Nanobody mutants against a Pseudomonas DUF2845 protein

The target was a DUF2845 domain-containing protein from Pseudomonas, possibly a single domain of the full protein. The site centred on its C-terminal strand and the loops nearby. Nothing was assayed: all structures and effects on binding were model predictions.

Target sequence: MRCSRGIASEGDTRQEVIDKCGEPVNKEIWEPGVRNQNTKTPKKGAAHVEFWTYGPDGGVYRKLRFIDDRLVQVEIIWK

Starting nanobody (VHH, 123 residues): QVQLQESGGGLVQAGGSLRLSCAASGRTGLLLKMGWFRQAPGKEREFVTAIKVKSGGTNYADSVKGRFTISRDNAKNTAYLQMNSLKPEDTAVYYCAGKAPSPYSPGIYEIYWGQGTQVTVSS

Here is the predicted structure of the unmutated complex.
């Protein structure tokens, strides 16, 4: 993903993406382990997942997926 | 990467028709979607229509439904925009767009833009 201060690439941390691209317009955070209702202990092996939205930029949004603080996907949304 | 070249723009009277073409070259085997955007003076670029390369599935902005038709010739890697019942508010630079995964980061999608072609609809 081309940004004003660099290219956001697969494997970038959330902070590296902020440094390159600035703050997203939206973040959605999925916490690991909250589905174990009996113990409230995080489910072992569950990932920390965040979805960040950038845009609009000329009718285009970008949606980023981070797994355990690593960028794994950039989707382009244009309807 | 992918290069996109539009053609077919021009001056047309209101109620008239025009057909735009977008030829893709380069790594065209990676294309997932082709589409059209437009930008009128002083306005942001807006989505017009798109076609999925494999399924042929189409999507249209509400403002052009029933008047514009997107199609694609897979052998030529070319998308077409048939514009009918043109209105002065359709006046804009029309941009072809292509969506493909990055060859360097497969989870990263990229958008490719053409240079644009002017469409002017006079009343």

Residues were numbered sequentially along each chain, not by an antibody scheme. In the starting complex, binder K33, F37, F47, A97, K99 and I111 surrounded target W78. Binder G107 and Y109, in CDR3, paired their backbones with target V74, while binder K99 formed a salt bridge with target E75. The binder's framework covered target G58, G59 and V60. Each mutant was built on and compared with the baseline, meaning the best design up to that point.

Mutant 1. The predicted binding outcome for G35L, compared with the starting design, was a large loss. Binder G35, in CDR1, had only grazed target W78, and with leucine there the nanobody could not be placed reliably. Glycine has no side chain, so it probably left room for the indole ring that leucine took away.

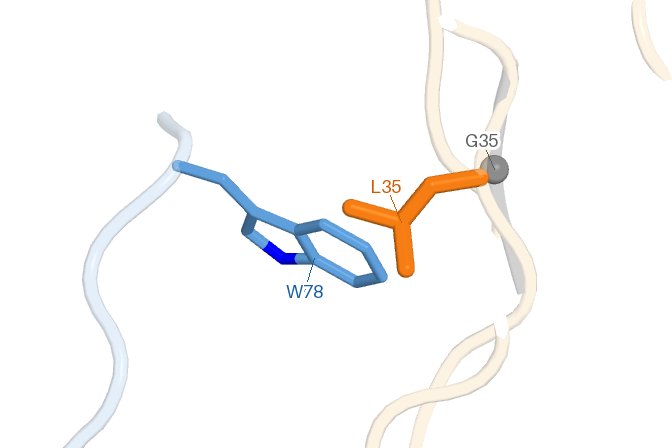
G35L beside target W78, laid onto the earlier pose, with the old residue in gray, the new side chain in orange and the target in blue. Throughout, dashed lines are the polar contacts of just the one model drawn; the text goes by what most predictions agree on, which may be fewer bonds.

Mutant 2. A97L was predicted to be strongly unfavorable for binding. Binder A97, at the base of CDR3, had rested its methyl group against target W78, whereas the mutant gave no dependable complex. Leucine is also hydrophobic, which suggested that size was the problem.

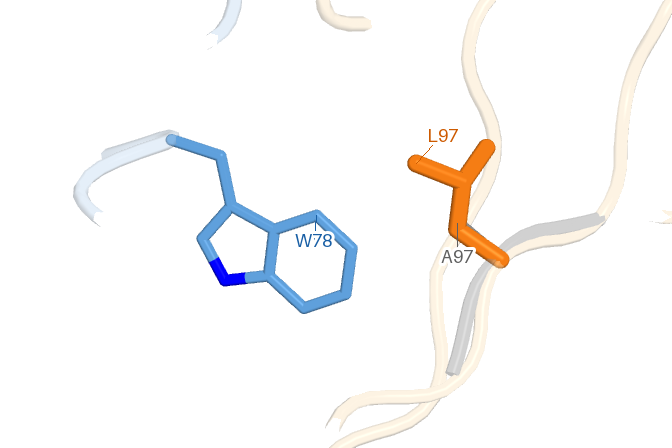
A97L laid onto the earlier pose, with target W78.

Mutant 3. Relative to the baseline, G98R lowered predicted affinity. Binder G98, in CDR3, had made only marginal contact with target W78, and the mutant's position on the target was uncertain. A long, charged side chain may have disturbed the base of the loop, though no contact showed this. The starting design remained the baseline.

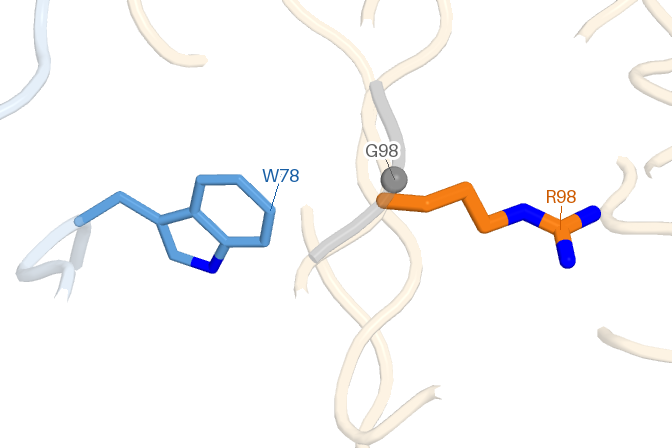
G98R shown with target W78.

Mutant 4. For G107L, the computed outcome was a large gain in binding. Binder position 107, in CDR3, kept its backbone hydrogen bond with target V74, and the new leucine packed against target Q73. Elsewhere, binder R45 gained a hydrogen bond to the backbone of target D57. Leucine probably helped by burying surface beside the paired backbones and by making the loop less flexible than glycine had. G107L was carried forward.

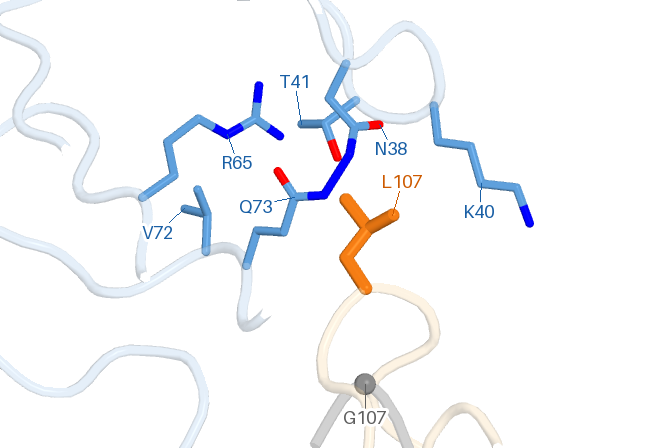
G107L among target N38, K40, T41, R65, V72 and Q73.

Mutant 5. The modelled effect of K33E was favorable for binding. This CDR1 residue lay against target W78 as either lysine or glutamate. Binder E44 gained packing and a hydrogen bond to the backbone at target G58, while binder K99 lost its salt bridge with target E75. A negative charge may have suited the surroundings better, but the contacts did not clearly explain the gain. K33E joined G107L in the baseline.

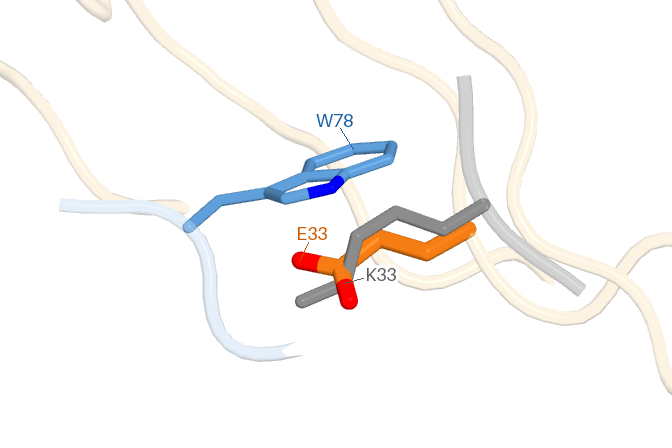
K33E next to target W78.

Mutant 6. Together, E33A and I111T sharply lowered expected affinity. Binder E33 had contacted target W78, and binder I111, in CDR3, had lain across target I76 and W78. No trustworthy arrangement emerged for the mutant. Both mutations trimmed side chains around the indole and may have left it poorly covered, but their effects could not be separated.

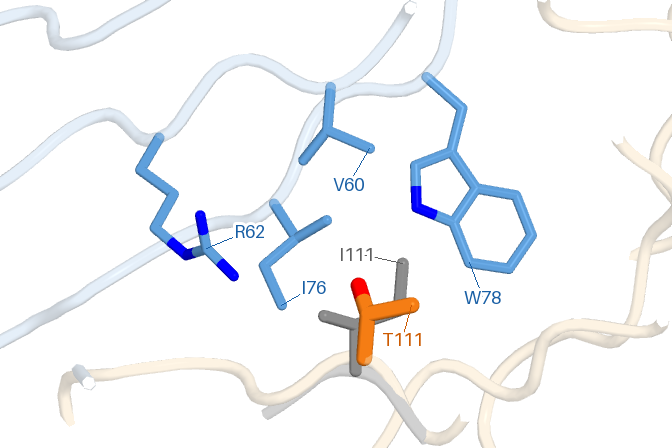
I111T laid onto the earlier pose, with target V60, R62, I76 and W78.

Mutant 7. The predicted result of E33Y with I111Y was a large loss of binding. Aromatic rings replaced the same two binder residues flanking target W78, and again the complex could not be modelled with confidence. Crowding was a plausible cause, although neither tyrosine was tested alone. The baseline pair had thus done better than both a smaller pair and a larger one.

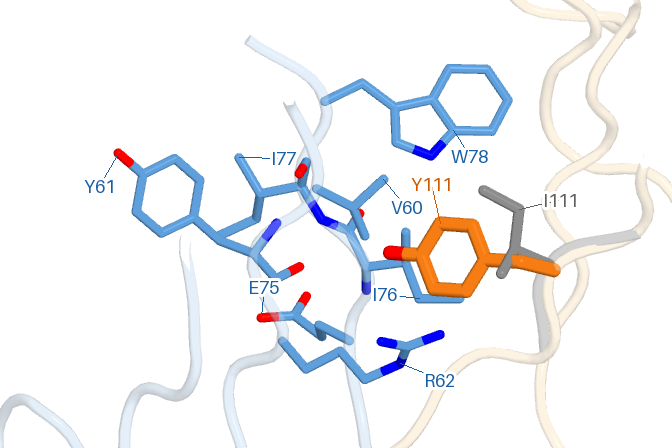
I111Y laid onto the earlier pose, with target V60 to R62 and E75 to W78.

Mutant 8. I108R was computed to be unfavorable for binding. Binder I108, in CDR3, had fitted against target E10, Q73 and V74, whereas arginine only skimmed target S9, E10 and V74. Neighbouring binder L107 lost both its packing with target Q73 and its backbone bond with target V74. Arginine formed no salt bridge with target E10, so it apparently gave up a close fit for little return.

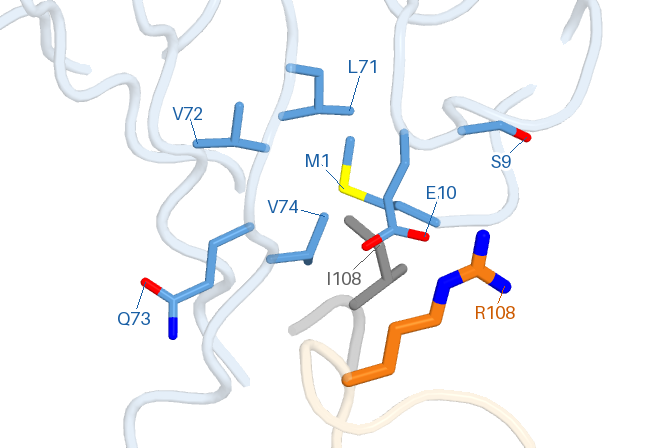
I108R with target M1, S9, E10 and L71 to V74.

Mutant 9. Against the baseline, A97I reduced predicted affinity. Isoleucine still contacted target W78, and binder E33 gained a hydrogen bond to that residue. However, binder E44 and R45 lost their hydrogen bonds to the backbone of target G58, and E44 lost its packing there too. Extra bulk against the indole may have shifted the framework away from that loop. As with A97L, alanine appeared to be the better size.

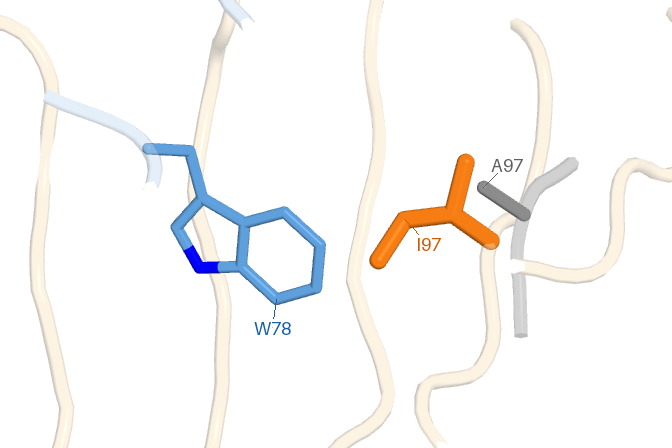
A97I beside target W78.

Mutant 10. The modelled outcome for I108W was a large loss of binding. Tryptophan reached more of the target than isoleucine had, adding M1, A8, S9 and L71 while keeping E10 and V74 and leaving Q73. Binder E44, R45 and S105 lost hydrogen bonds to target G58, D57 and E10 respectively, although others formed to target G59 and W78. The large ring probably forced the nanobody to sit differently, at a cost its wider contact did not repay.

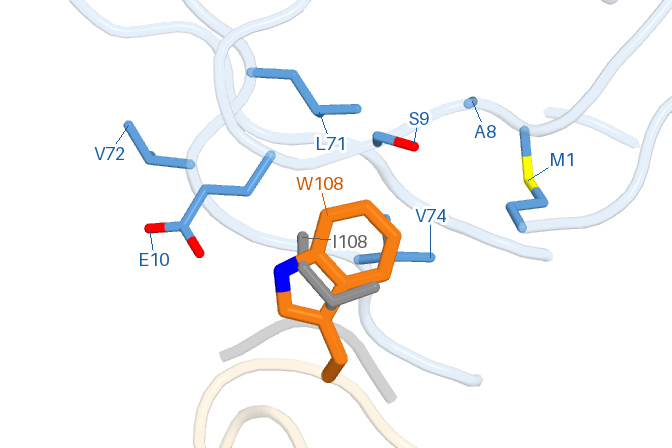
I108W among target M1, A8, S9, E10, L71, V72 and V74.

Mutant 11. Y104F with E110P was predicted to be highly unfavorable for binding. These CDR3 residues had only brushed the target, binder Y104 at target E10 and binder E110 at target I76, yet the mutant had no well-defined binding mode. Such light contacts did not explain the loss. Proline restricts the backbone and may have distorted the loop beside binder Y109, but its effect was not isolated.

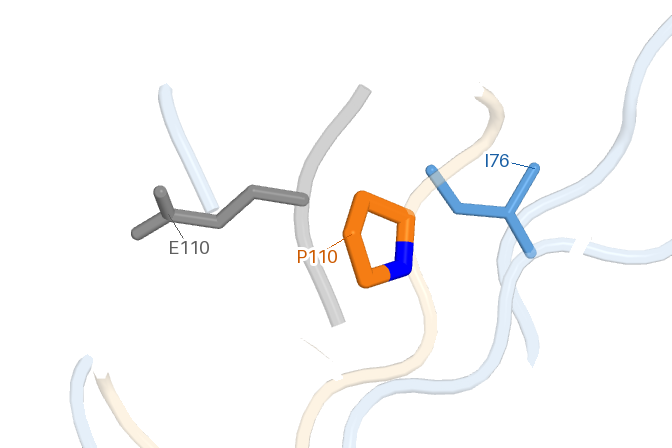
E110P shown with target I76.

Mutant 12. N59V and I111S together greatly lowered computed affinity. Binder N59, in CDR2, had scarcely reached target W78, and valine instead lay against target K79. At binder position 111, serine exchanged packing against target I76 and W78 for a hydrogen bond to W78. Binder L107 and I108 also lost their packing with target Q73. Reduced hydrophobic cover was a likely contributor, though either mutation could have been responsible.

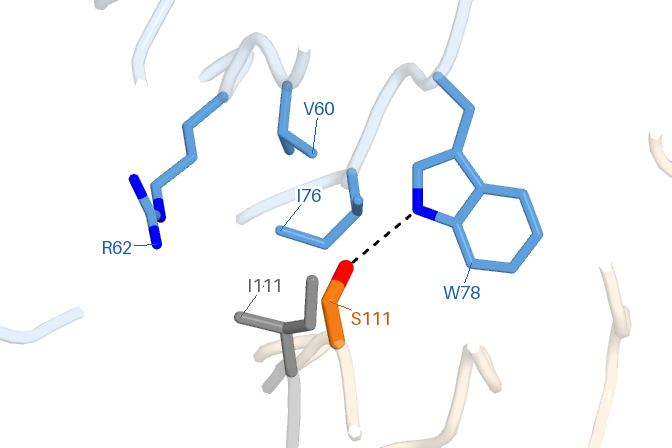
I111S with target V60, R62, I76 and W78.

Mutant 13. For L107F, the expected outcome was a large loss of binding. Phenylalanine kept leucine's contact with target Q73 and its backbone bond with target V74, so the local contacts offered no explanation. Farther away, binder W113 came off target V60, and binder R45 traded its hydrogen bond to target D57 for one to target G59. The rigid ring may have tilted the nanobody in a way that leucine had not.

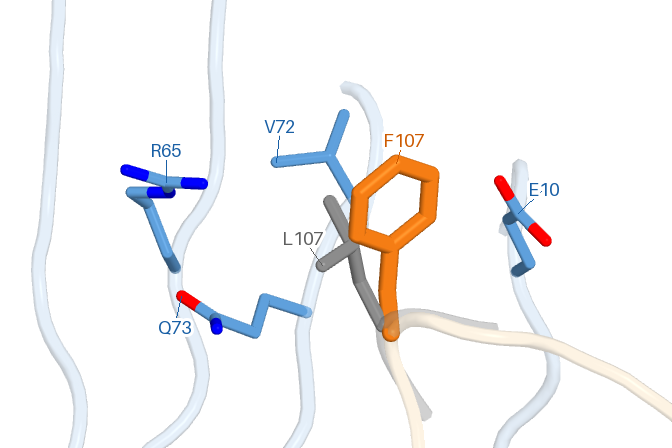
L107F with target E10, R65, V72 and Q73.

Mutant 14. The predicted effect of Y104E with S105G, both in CDR3, was favorable for binding. Binder Y104 had hardly met target E10, whereas E104 formed a backbone-to-backbone hydrogen bond with it and packed against target I7 and S9. Binder G105 gave up serine's hydrogen bond and packing with target E10. Binder K99 regained its salt bridge with target E75 and binder I108 reached target L71, while binder Y109 lost its packing with target I76. The loop seemed to have settled differently, perhaps helped by glycine's flexibility, but neither mutation could be credited alone. Both entered the baseline.

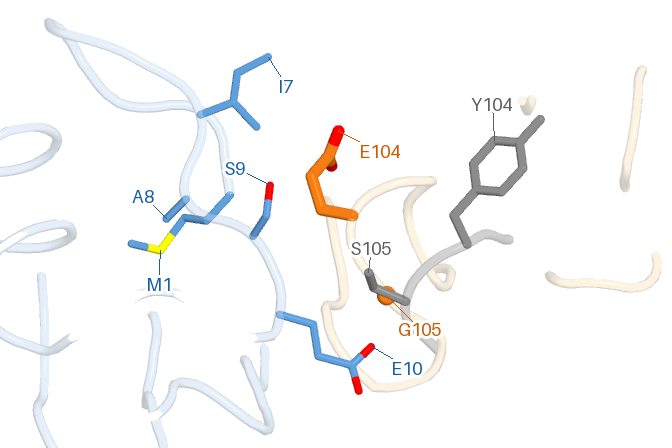
Y104E and S105G, with the old binder laid onto the new pose beside target M1 and I7 to E10.

Mutant 15. Compared with that baseline, K99M steeply lowered modelled affinity. Methionine preserved this CDR3 position's packing against target I76 and W78, but lost the salt bridge with target E75 and the hydrogen bond to the I76 backbone. Binder E104 also lost its contacts with target I7, S9 and E10, pairing instead with target R2. Lysine's charged tip therefore seemed important. The salt bridge was probably not the whole reason, since mutant 5 had improved while losing it.

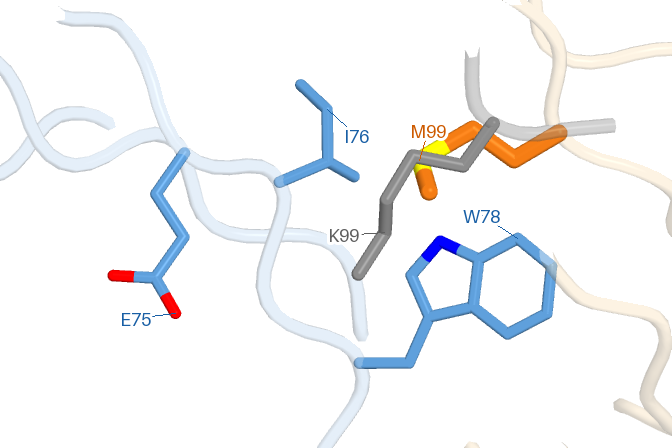
K99M beside target E75, I76 and W78.

Mutant 16. The computed binding outcome for I111F was a large loss. Binder I111 had sat against target W78, and with phenylalanine no reliable complex was obtained. This single mutation suggested that hydrophobicity was not enough here, and that the space suited isoleucine's branched shape better than a flat ring.

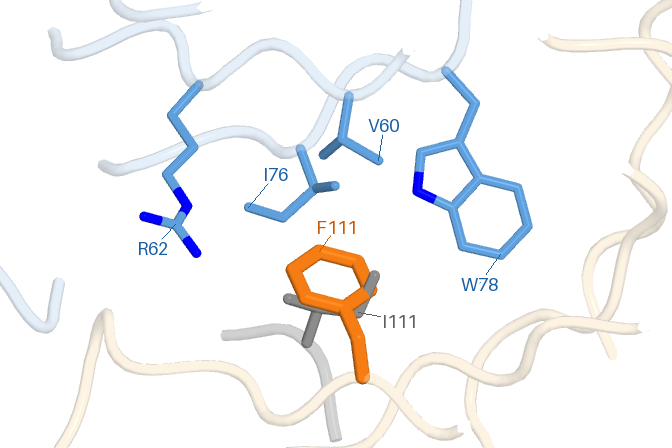
I111F laid onto the earlier pose, with target V60, R62, I76 and W78.

The best design overall was mutant 14, which carried K33E, Y104E, S105G and G107L. It was predicted to bind far better than the starting nanobody, and its interface was modelled with confidence.

Final sequence: QVQLQESGGGLVQAGGSLRLSCAASGRTGLLLEMGWFRQAPGKEREFVTAIKVKSGGTNYADSVKGRFTISRDNAKNTAYLQMNSLKPEDTAVYYCAGKAPSPEGPLIYEIYWGQGTQVTVSS

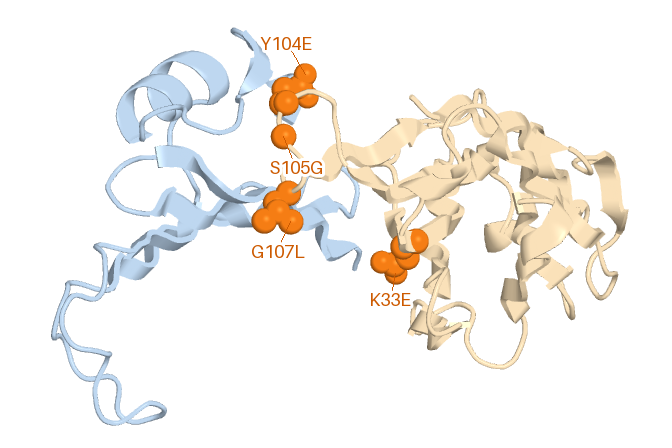
The whole final complex, with the target in pale blue, the binder in pale orange and the side chains that differ from the start as orange spheres.

The predictions favored a binder that enclosed target W78 without crowding it. Binder E33, F37, F47, A50, A97, K99 and I111 formed that enclosure, with glycine preferred at 35 and 98, alanine at 97, isoleucine at 111 and glutamate over lysine at 33. Along the target strand, they favored backbone pairing of binder 107 and 109 with target V74, medium-sized aliphatic side chains at binder 107 and 108, and a lysine at binder 99 that reached target E75 and the I76 backbone.

At the edges, the favored design used binder E104 and G105 as a pair against target I7, S9 and E10. It also had a salt bridge from binder E110 to target R62, and framework F37, R45 and W113 over target D57 to V60. The predictions argued against extra bulk at binder 35, 97 and 98, aromatic rings at 107, 108 and 111, arginine at 108 and removal of the amine at 99. Small polar residues at binder 111 and proline at 110 also fared poorly, though only ever alongside a second mutation.